# Antibody variants against a killer toxin Kp4 domain-containing protein

The target is a killer toxin Kp4 domain-containing protein from leotiomyceta.

Target sequence, possibly a single domain: MKPTTILTALALGLTTPLALAKNCNGSLHYCGRGLLNKGNYYDQIVTALSEKGQTVDDIHIHESLFYCKSNGDITFQSYCAAGCEGGGAGNSDYCG

Starting antibody Fv, numbered sequentially along each chain: VH: EVTLKESGPALVKPTQTLTLTCTFSGFSLSTTGVGLGWIRQPPGKALEWLANIVNSDRKSYNPSLKNRLTISKDTSKNQVVLTMTNMDPVDTATYYCARLAADGKAVWGQGTMVTVSS VL: DIQMTQSPSSLSASVGDRVTITCLASEDIDFRLAWYQQKPGKAPKLLIYAASYLASGVPSRFSGSGSGTDYTLTISSLQPEDFATYYCQQLTVRSVTFGGGTKVEIK

This is the structural model for those sequences.
Amino acid sequence: MKPTTILTALALGLTTPLALAKNCNGSLHYCGRGLLNKGNYYDQIVTALSEKGQTVDDIHIHESLFYCKSNGDITFQSYCAAGCEGGGAGNSDYCG
Amino acid sequence: EVTLKESGPALVKPTQTLTLTCTFSGFSLSTTGVGLGWIRQPPGKALEWLANIVNSDRKSYNPSLKNRLTISKDTSKNQVVLTMTNMDPVDTATYYCARLAADGKAVWGQGTMVTVSS
Amino acid sequence: DIQMTQSPSSLSASVGDRVTITCLASEDIDFRLAWYQQKPGKAPKLLIYAASYLASGVPSRFSGSGSGTDYTLTISSLQPEDFATYYCQQLTVRSVTFGGGTKVEIK
């Protein structure tokens, strides 16, 4: 009679909640830096930059301004050559 | 080709107001996100930022000098103007204008020496 | 306002030495840092932008690193033309701040 091993999955339970993509607030503008902190926008930012013929590098990813649509998707607005600045909670970000 | 050139008096008397003009070409301050700044350097001393202006007309000033400085732009003339009041001999420096950029495309003028002396 | 504390204020080194210059920001600047080289009588020359990117035409012996508040310029093998003063600079849309400079002198 073999001892039945209870499969204790010692799953290290996922102790960090999944970083759910928190949608950007519709009608606001966001720096790429702010979008990356907010959710899983990296691929969308790269796509938006590429579709608009922008250089795709860390600087353009962080220092570009994007419009947040009501569904949480983004569109490229402009590259901020002097930098992109956070507008604070509830406010649009802006180009320098 | 992007160029900037500073112009203004080489000699200013104490208490007078200094007015410096930066004339630039190869870019426009009507372009979103573009900015221009003023920096000075006393002989043998560190670089000191004075003021910025960006295309939106947002202005920023060095807090220690804020009450003496005014920056403005004339986009149609490709010019930025800095005014500094109540000049003192300690304000003797080379004054630079520079196109500000996060992406390695910053460009500086050659600078203009301003001496403040009686 | 963001203060930039640069150290050392001066150093002496020989050709071939590895040189390290540090810059400490008073708050997190998130890679918004440039390094400049300046020789007497000349305008500053950009070396490094966005903390770690080499400007066009800058030799690969120059490198930048760091994050948050702590940033470093490294010259891996000092050359005769590298004897100069070096400045760090933070750039945000609200302000520009320079470090106090580091004079690199021949030993």
């Amino acid at each position: 009679m073999k001892p039945t091993t209870i499969l204790t999955a010692l799953a290290l339970g996922l102790t960090t909640p999944l970083a759910l993509a928190k949608n950007c607030n519709g009608s606001l503008h966001y720096c790429g830096r702010g979008l990356l902190n907010k959710g899983n926008y990296y691929d969308q930012i790269v796509t938006a930059l590429s579709e608009k013929g922008q250089t795709v590098d860390d600087i353009h990813i962080h220092e570009s301004l994007f419009y947040c649509k009501s569904n949480g998707d983004i569109t490229f607005q402009s590259y901020c050559a002097a930098g992109c600045e956070g507008g604070g909670a509830g406010n649009s970000d802006y180009c320098g | 080709e992007v160029t900037l050139k500073e112009s203004g008096p080489a000699l200013v008397k104490p208490t007078q107001t200094l007015t410096l003009t930066c004339t630039f070409s190869g870019f426009s301050l009507s372009t979103t996100g573009v900015g221009l700044g003023w920096i000075r350097q006393p002989p043998g001393k560190a670089l000191e930022w004075l003021a910025n202006i960006v295309n939106s007309d947002r202005k920023s000033y060095n807090p220690s000098l804020k009450n003496r400085l005014t920056i403005s732009k004339d986009t149609s003339k490709n010019q930025v103007v800095l005014t500094m009041t109540n000049m003192d001999p300690v304000d003797t420096a080379t004054y630079y204008c520079a196109r500000l950029a996060a992406d390695g495309k910053a460009v500086w003028g050659q600078g203009t020496m301003v001496t403040v002396s009686s | 306002d963001i203060q930039m504390t640069q150290s050392p204020s001066s150093l002496s080194a020989s050709v071939g030495d590895r040189v390290t210059i540090t810059c400490l920001a008073s708050e997190d600047i998130d890679f918004r840092l440039a390094w400049y080289q300046q020789k007497p009588g000349k305008a500053p020359k950009l070396l490094i932008y966005a903390a770690s990117y080499l400007a066009s035409g800058v030799p690969s012996r120059f490198s930048g690193s760091g994050s948050g508040t702590d940033y470093t310029l490294t010259i891996s093998s000092l050359q005769p033309e590298d004897f100069a003063t070096y400045y760090c600079q933070q750039l945000t849309v609200r302000s520009v701040t320079f470090g106090g400079g580091t004079k690199v002198e021949i030993k």

All structures and effects on binding described here come from computational prediction rather than measurement.

## CDR loops of both chains

Problem: What does heavy A102->R do in CDR-H3?

Solution: It underperforms the starting design, the initial reference, in silico. The alanine's backbone hydrogen-bonds to that of target A81, whereas with arginine the antibody cannot be placed reliably. A long, charged side chain may fit poorly here.

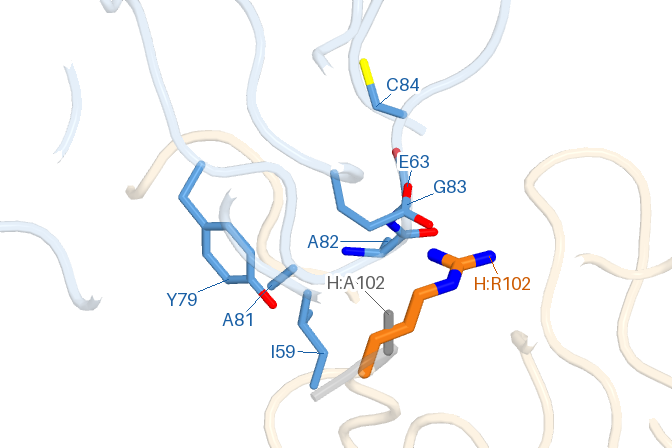
Heavy A102->R, with the old side chain gray, the new one orange and target residues, including E63 and A81, blue. In every panel, a dashed line is a polar contact in that particular model; the text follows the consensus of the predictions, so the two can differ.

Problem: How does light R32->K fare in CDR-L1?

Solution: Predicted binding is weaker. The arginine lies against target R33, despite their like charges, and forms a salt bridge with target E85. Lysine keeps the charge but leaves the pose uncertain, suggesting that arginine's flat guanidinium group matters.

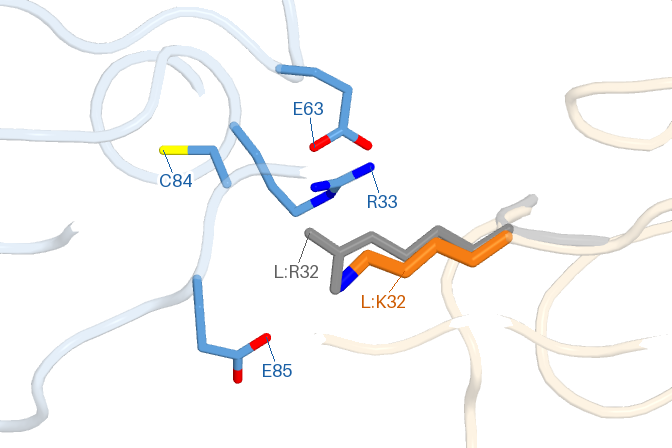
Light R32->K, overlaid on the earlier pose, with target R33 and E85.

Problem: What follows from heavy V54->G in CDR-H2?

Solution: The variant is predicted to bind more weakly. Valine rests against target G96, and glycine yields no dependable pose, perhaps because that packing is gone.

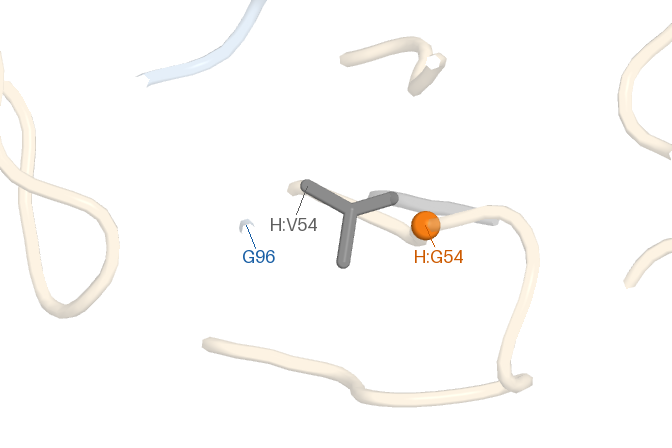
Heavy V54->G with target G96.

## The heavy-chain loops

Problem: What is the effect of heavy V34->E in CDR-H1?

Solution: It outperforms the start in silico and becomes the reference. Valine only grazes target A81, and glutamate grazes A81 and A82. Heavy L100 now packs against target A82, so the benefit may be indirect.

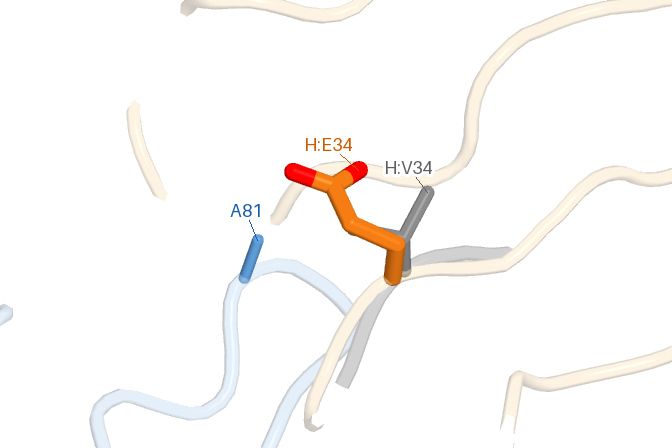
Heavy V34->E with target A81.

Problem: How does CDR-H3 respond to heavy A102->L?

Solution: Tighter binding is predicted, and the replacement is carried forward. Leucine keeps the backbone hydrogen bond to target A81 and adds packing against target E63 and A82. This apparently outweighs the packing lost between heavy L100 and target A82, and between light R32 and target R33.

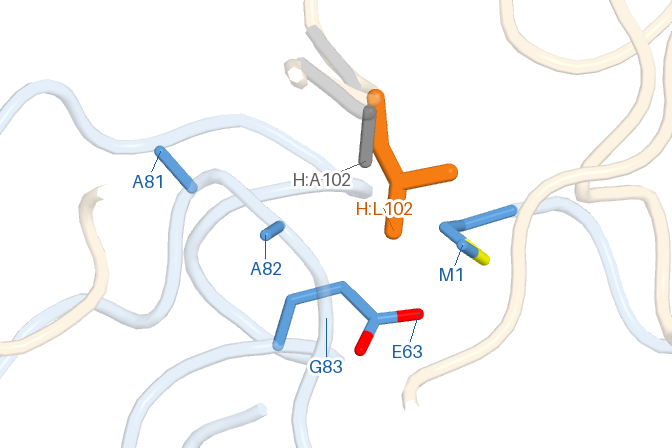
Heavy A102->L, with the old binder overlaid on the new pose, beside target E63, A81 and A82.

Problem: What does heavy L100->W do in the same loop?

Solution: It underperforms the reference in silico. Either side chain merely brushes target A81 and A82, and heavy R58 gains a hydrogen bond to the backbone of target G96. These contacts do not explain the decline.

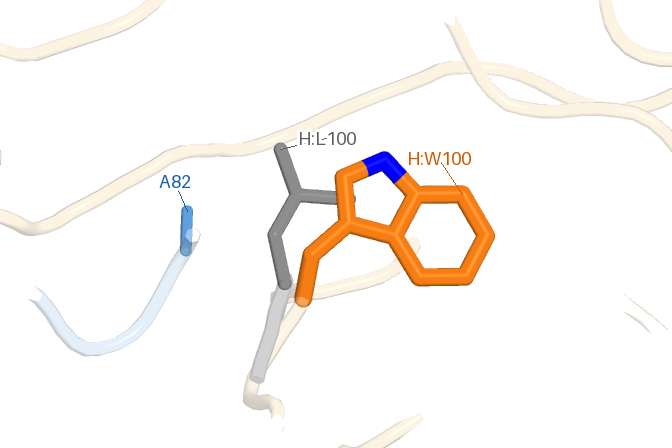
Heavy L100->W with target A82.

Problem: What happens with heavy G33->A in CDR-H1?

Solution: Predicted binding is far weaker. Glycine's backbone hydrogen-bonds to the backbone of target A81 and A82, while alanine gives no reliable pose. Even a methyl group may obstruct this close approach or alter the loop's shape.

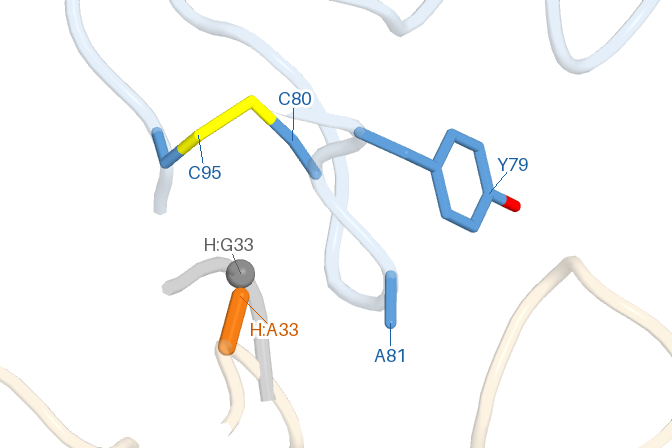
Heavy G33->A with target Y79, C80, A81 and C95.

Problem: How does heavy V54->Y fare in CDR-H2?

Solution: It outperforms the reference by a wide margin in silico and takes its place. Tyrosine keeps the packing on target G96 and also reaches A82, probably filling space that valine cannot. Heavy S56 gains a hydrogen bond to the target G96 backbone, and light D30 and R32 pack against target R33. Meanwhile, heavy L102 loses its packing on target A82, and light R32 its bonds to target E63 and C84.

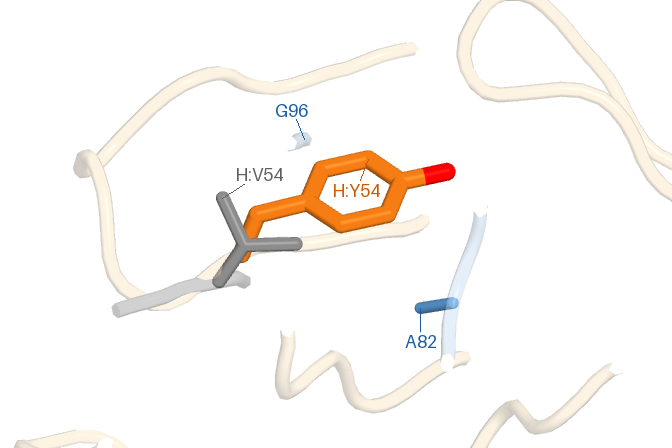
Heavy V54->Y with target A82 and G96.

## CDR-L1 and the heavy-chain face

Problem: What does reversing a charge with light R32->E do in CDR-L1?

Solution: The variant is predicted to bind far more weakly. Arginine packs against target R33, so glutamate might seem a natural partner, yet no trustworthy pose emerges. Together with the lysine variant, this suggests that arginine's shape counts for more than the repulsion.

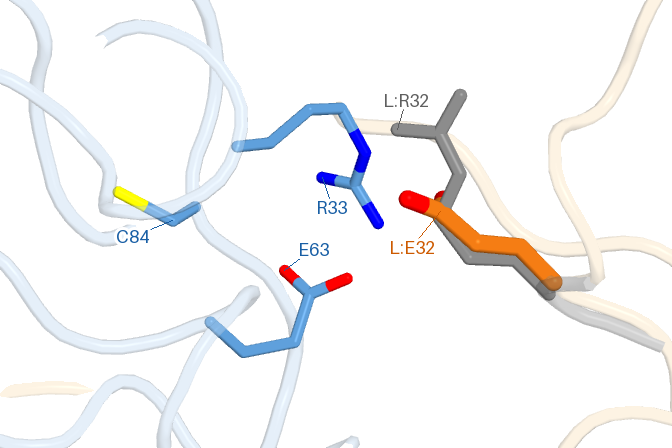
Light R32->E, overlaid on the earlier pose, with target R33, E63 and C84.

Problem: What follows from heavy Y54->A in CDR-H2?

Solution: It greatly underperforms in silico. Tyrosine's packing on target A82 and G96 shrinks to a faint touch on G96, and heavy S56 loses its hydrogen bond. Some earlier contacts of heavy L102 and light R32 return, but apparently cannot make up for the ring.

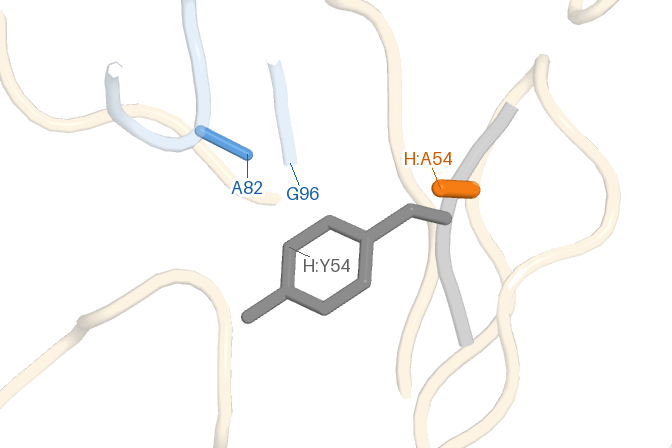
Heavy Y54->A with target A82 and G96.

Problem: How does CDR-H3 respond to heavy L100->G?

Solution: Much weaker binding is predicted. Leucine only skims target A81 and A82, and glycine makes no lasting contact. So large an effect suggests that leucine supports the loop's shape, a role tryptophan may also fill less well.

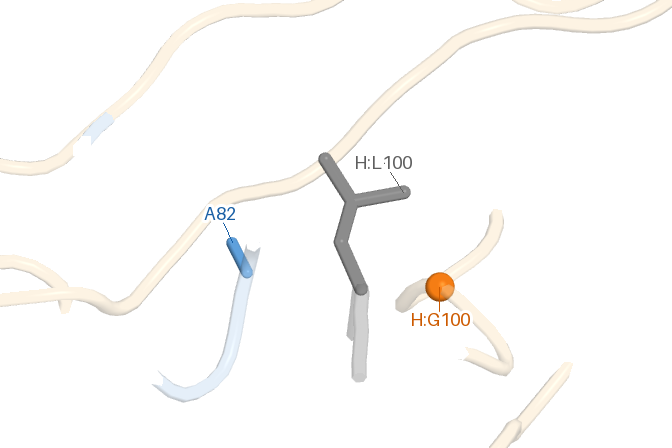
Heavy L100->G with target A82.

Problem: What is the effect of heavy E34->A in CDR-H1?

Solution: In silico, it underperforms the reference. Glutamate's slight contact with target A82 disappears, and neighbouring heavy G33 loses its backbone hydrogen bonds to target A81 and A82. Glutamate may therefore help position the loop.

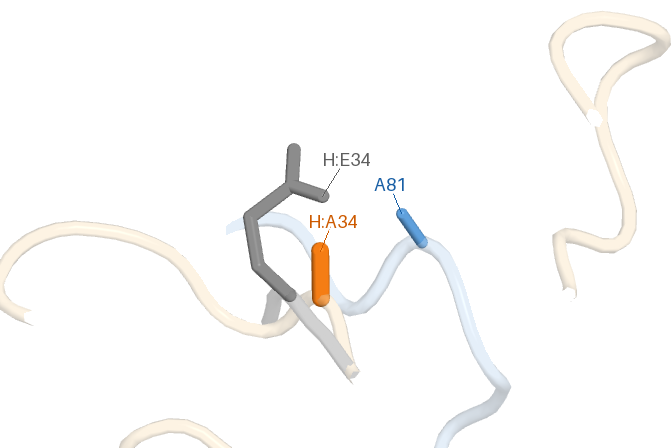
Heavy E34->A, with the old binder overlaid on the new pose, beside target A81.

Problem: What does heavy S56->R do in CDR-H2?

Solution: It is predicted to bind more weakly. Serine hydrogen-bonds to the backbone of target G96, whereas arginine finds no stable partner. A short polar side chain seems better matched to that distance.

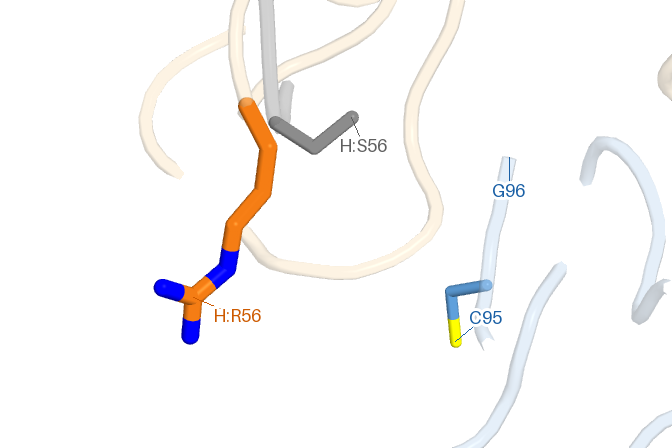
Heavy S56->R with target C95 and G96.

## The light framework, CDR-H1 and CDR-L3

Problem: How does the framework replacement light Y49->E fare?

Solution: It underperforms badly in silico. Tyrosine lies against I59 in a target helix, and glutamate keeps no consistent contact. A carboxylate is probably a poor cover for that hydrophobic side chain.

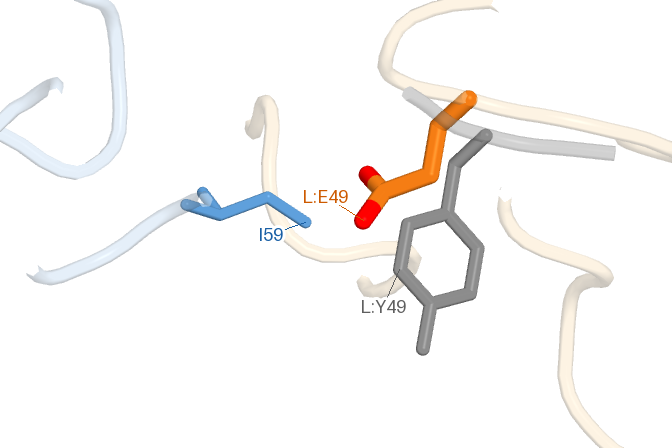
Light Y49->E with target I59.

Problem: What happens with heavy G33->W in CDR-H1?

Solution: Binding is predicted to be far weaker. Tryptophan hydrogen-bonds to target S78 and packs against S78 and C95, but heavy T32 loses its packing on those residues. Glycine's backbone bonds to target A81 and A82 also vanish, and added packing elsewhere does not appear to compensate.

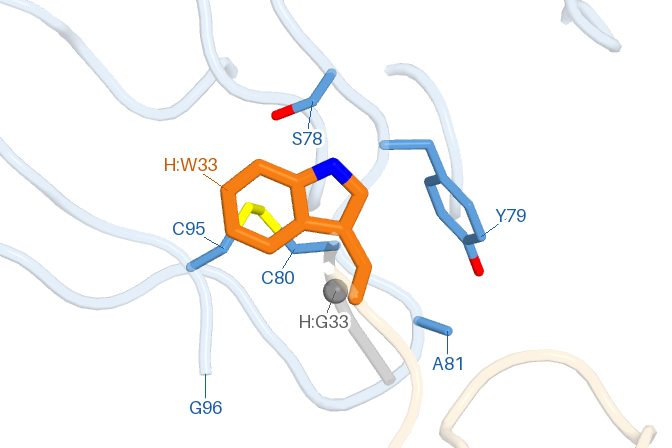
Heavy G33->W with target S78, A81 and C95.

Problem: What does light T92->S do in CDR-L3?

Solution: It performs about the same in silico, and the reference keeps threonine. Both residues only graze target E85, so threonine's methyl group seems to matter little.

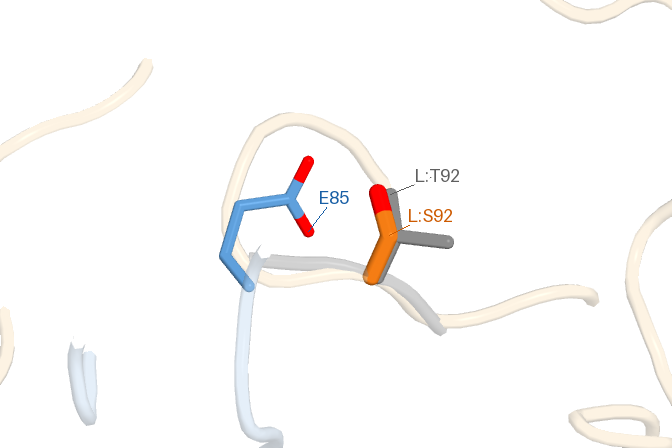
Light T92->S with target E85.

Problem: How does CDR-H1 respond to heavy G35->L?

Solution: The variant strongly underperforms in silico. Glycine just brushes target A82, while leucine packs against A81 and A82. Although other packing appears too, hydrogen bonds are lost from heavy G33 to target A82 and from heavy S56 to target G96, as is heavy T32's packing on target C95. The added bulk probably shifts the loops out of register.

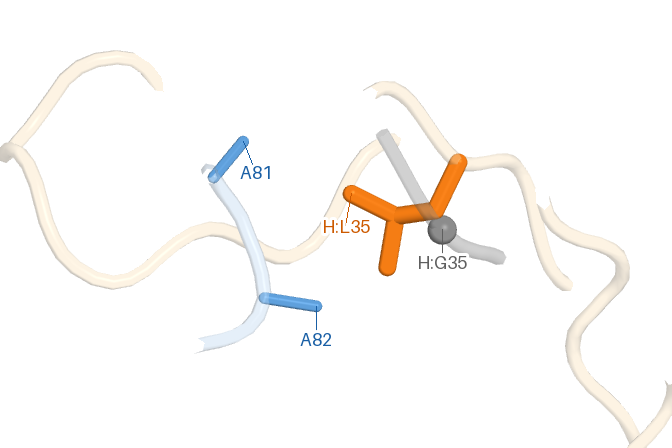
Heavy G35->L with target A81 and A82.

## The whole interface

The best design carries heavy V34->E/V54->Y/A102->L and is predicted to bind far more tightly than the start, with a confidently modelled interface.

Its sequence: VH: EVTLKESGPALVKPTQTLTLTCTFSGFSLSTTGEGLGWIRQPPGKALEWLANIYNSDRKSYNPSLKNRLTISKDTSKNQVVLTMTNMDPVDTATYYCARLALDGKAVWGQGTMVTVSS VL: DIQMTQSPSSLSASVGDRVTITCLASEDIDFRLAWYQQKPGKAPKLLIYAASYLASGVPSRFSGSGSGTDYTLTISSLQPEDFATYYCQQLTVRSVTFGGGTKVEIK

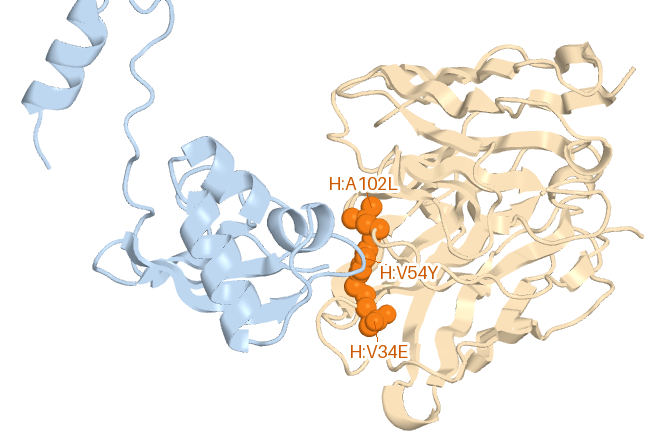
The final complex, with the target pale blue, the binder pale orange and heavy V34->E/V54->Y/A102->L as orange spheres.

The predictions favor close backbone pairing with the target loop at A81 and A82, supplied by heavy G33 and L102. Around it, they prefer glycine at heavy 35, tyrosine at heavy 54, a short polar residue at heavy 56 and leucine's moderate hydrophobic bulk at heavy 102. Heavy E34 and L100 seem to help indirectly. Heavy T32, R58 and D103 also contact the target, though no variant tests them.

On the light chain, the predictions favor arginine at 32 beside target R33 and tyrosine at 49 against target I59. Light D30 and R94, also untested, form salt bridges with target R33 and E85, respectively.

The predictions disfavor side chains at heavy 33, bulk at heavy 35, small residues at heavy 54, glycine or tryptophan at heavy 100, arginine at heavy 56 or 102, lysine or glutamate at light 32, and glutamate at light 49. Extra packing appears a poor trade when it costs the backbone hydrogen bonds.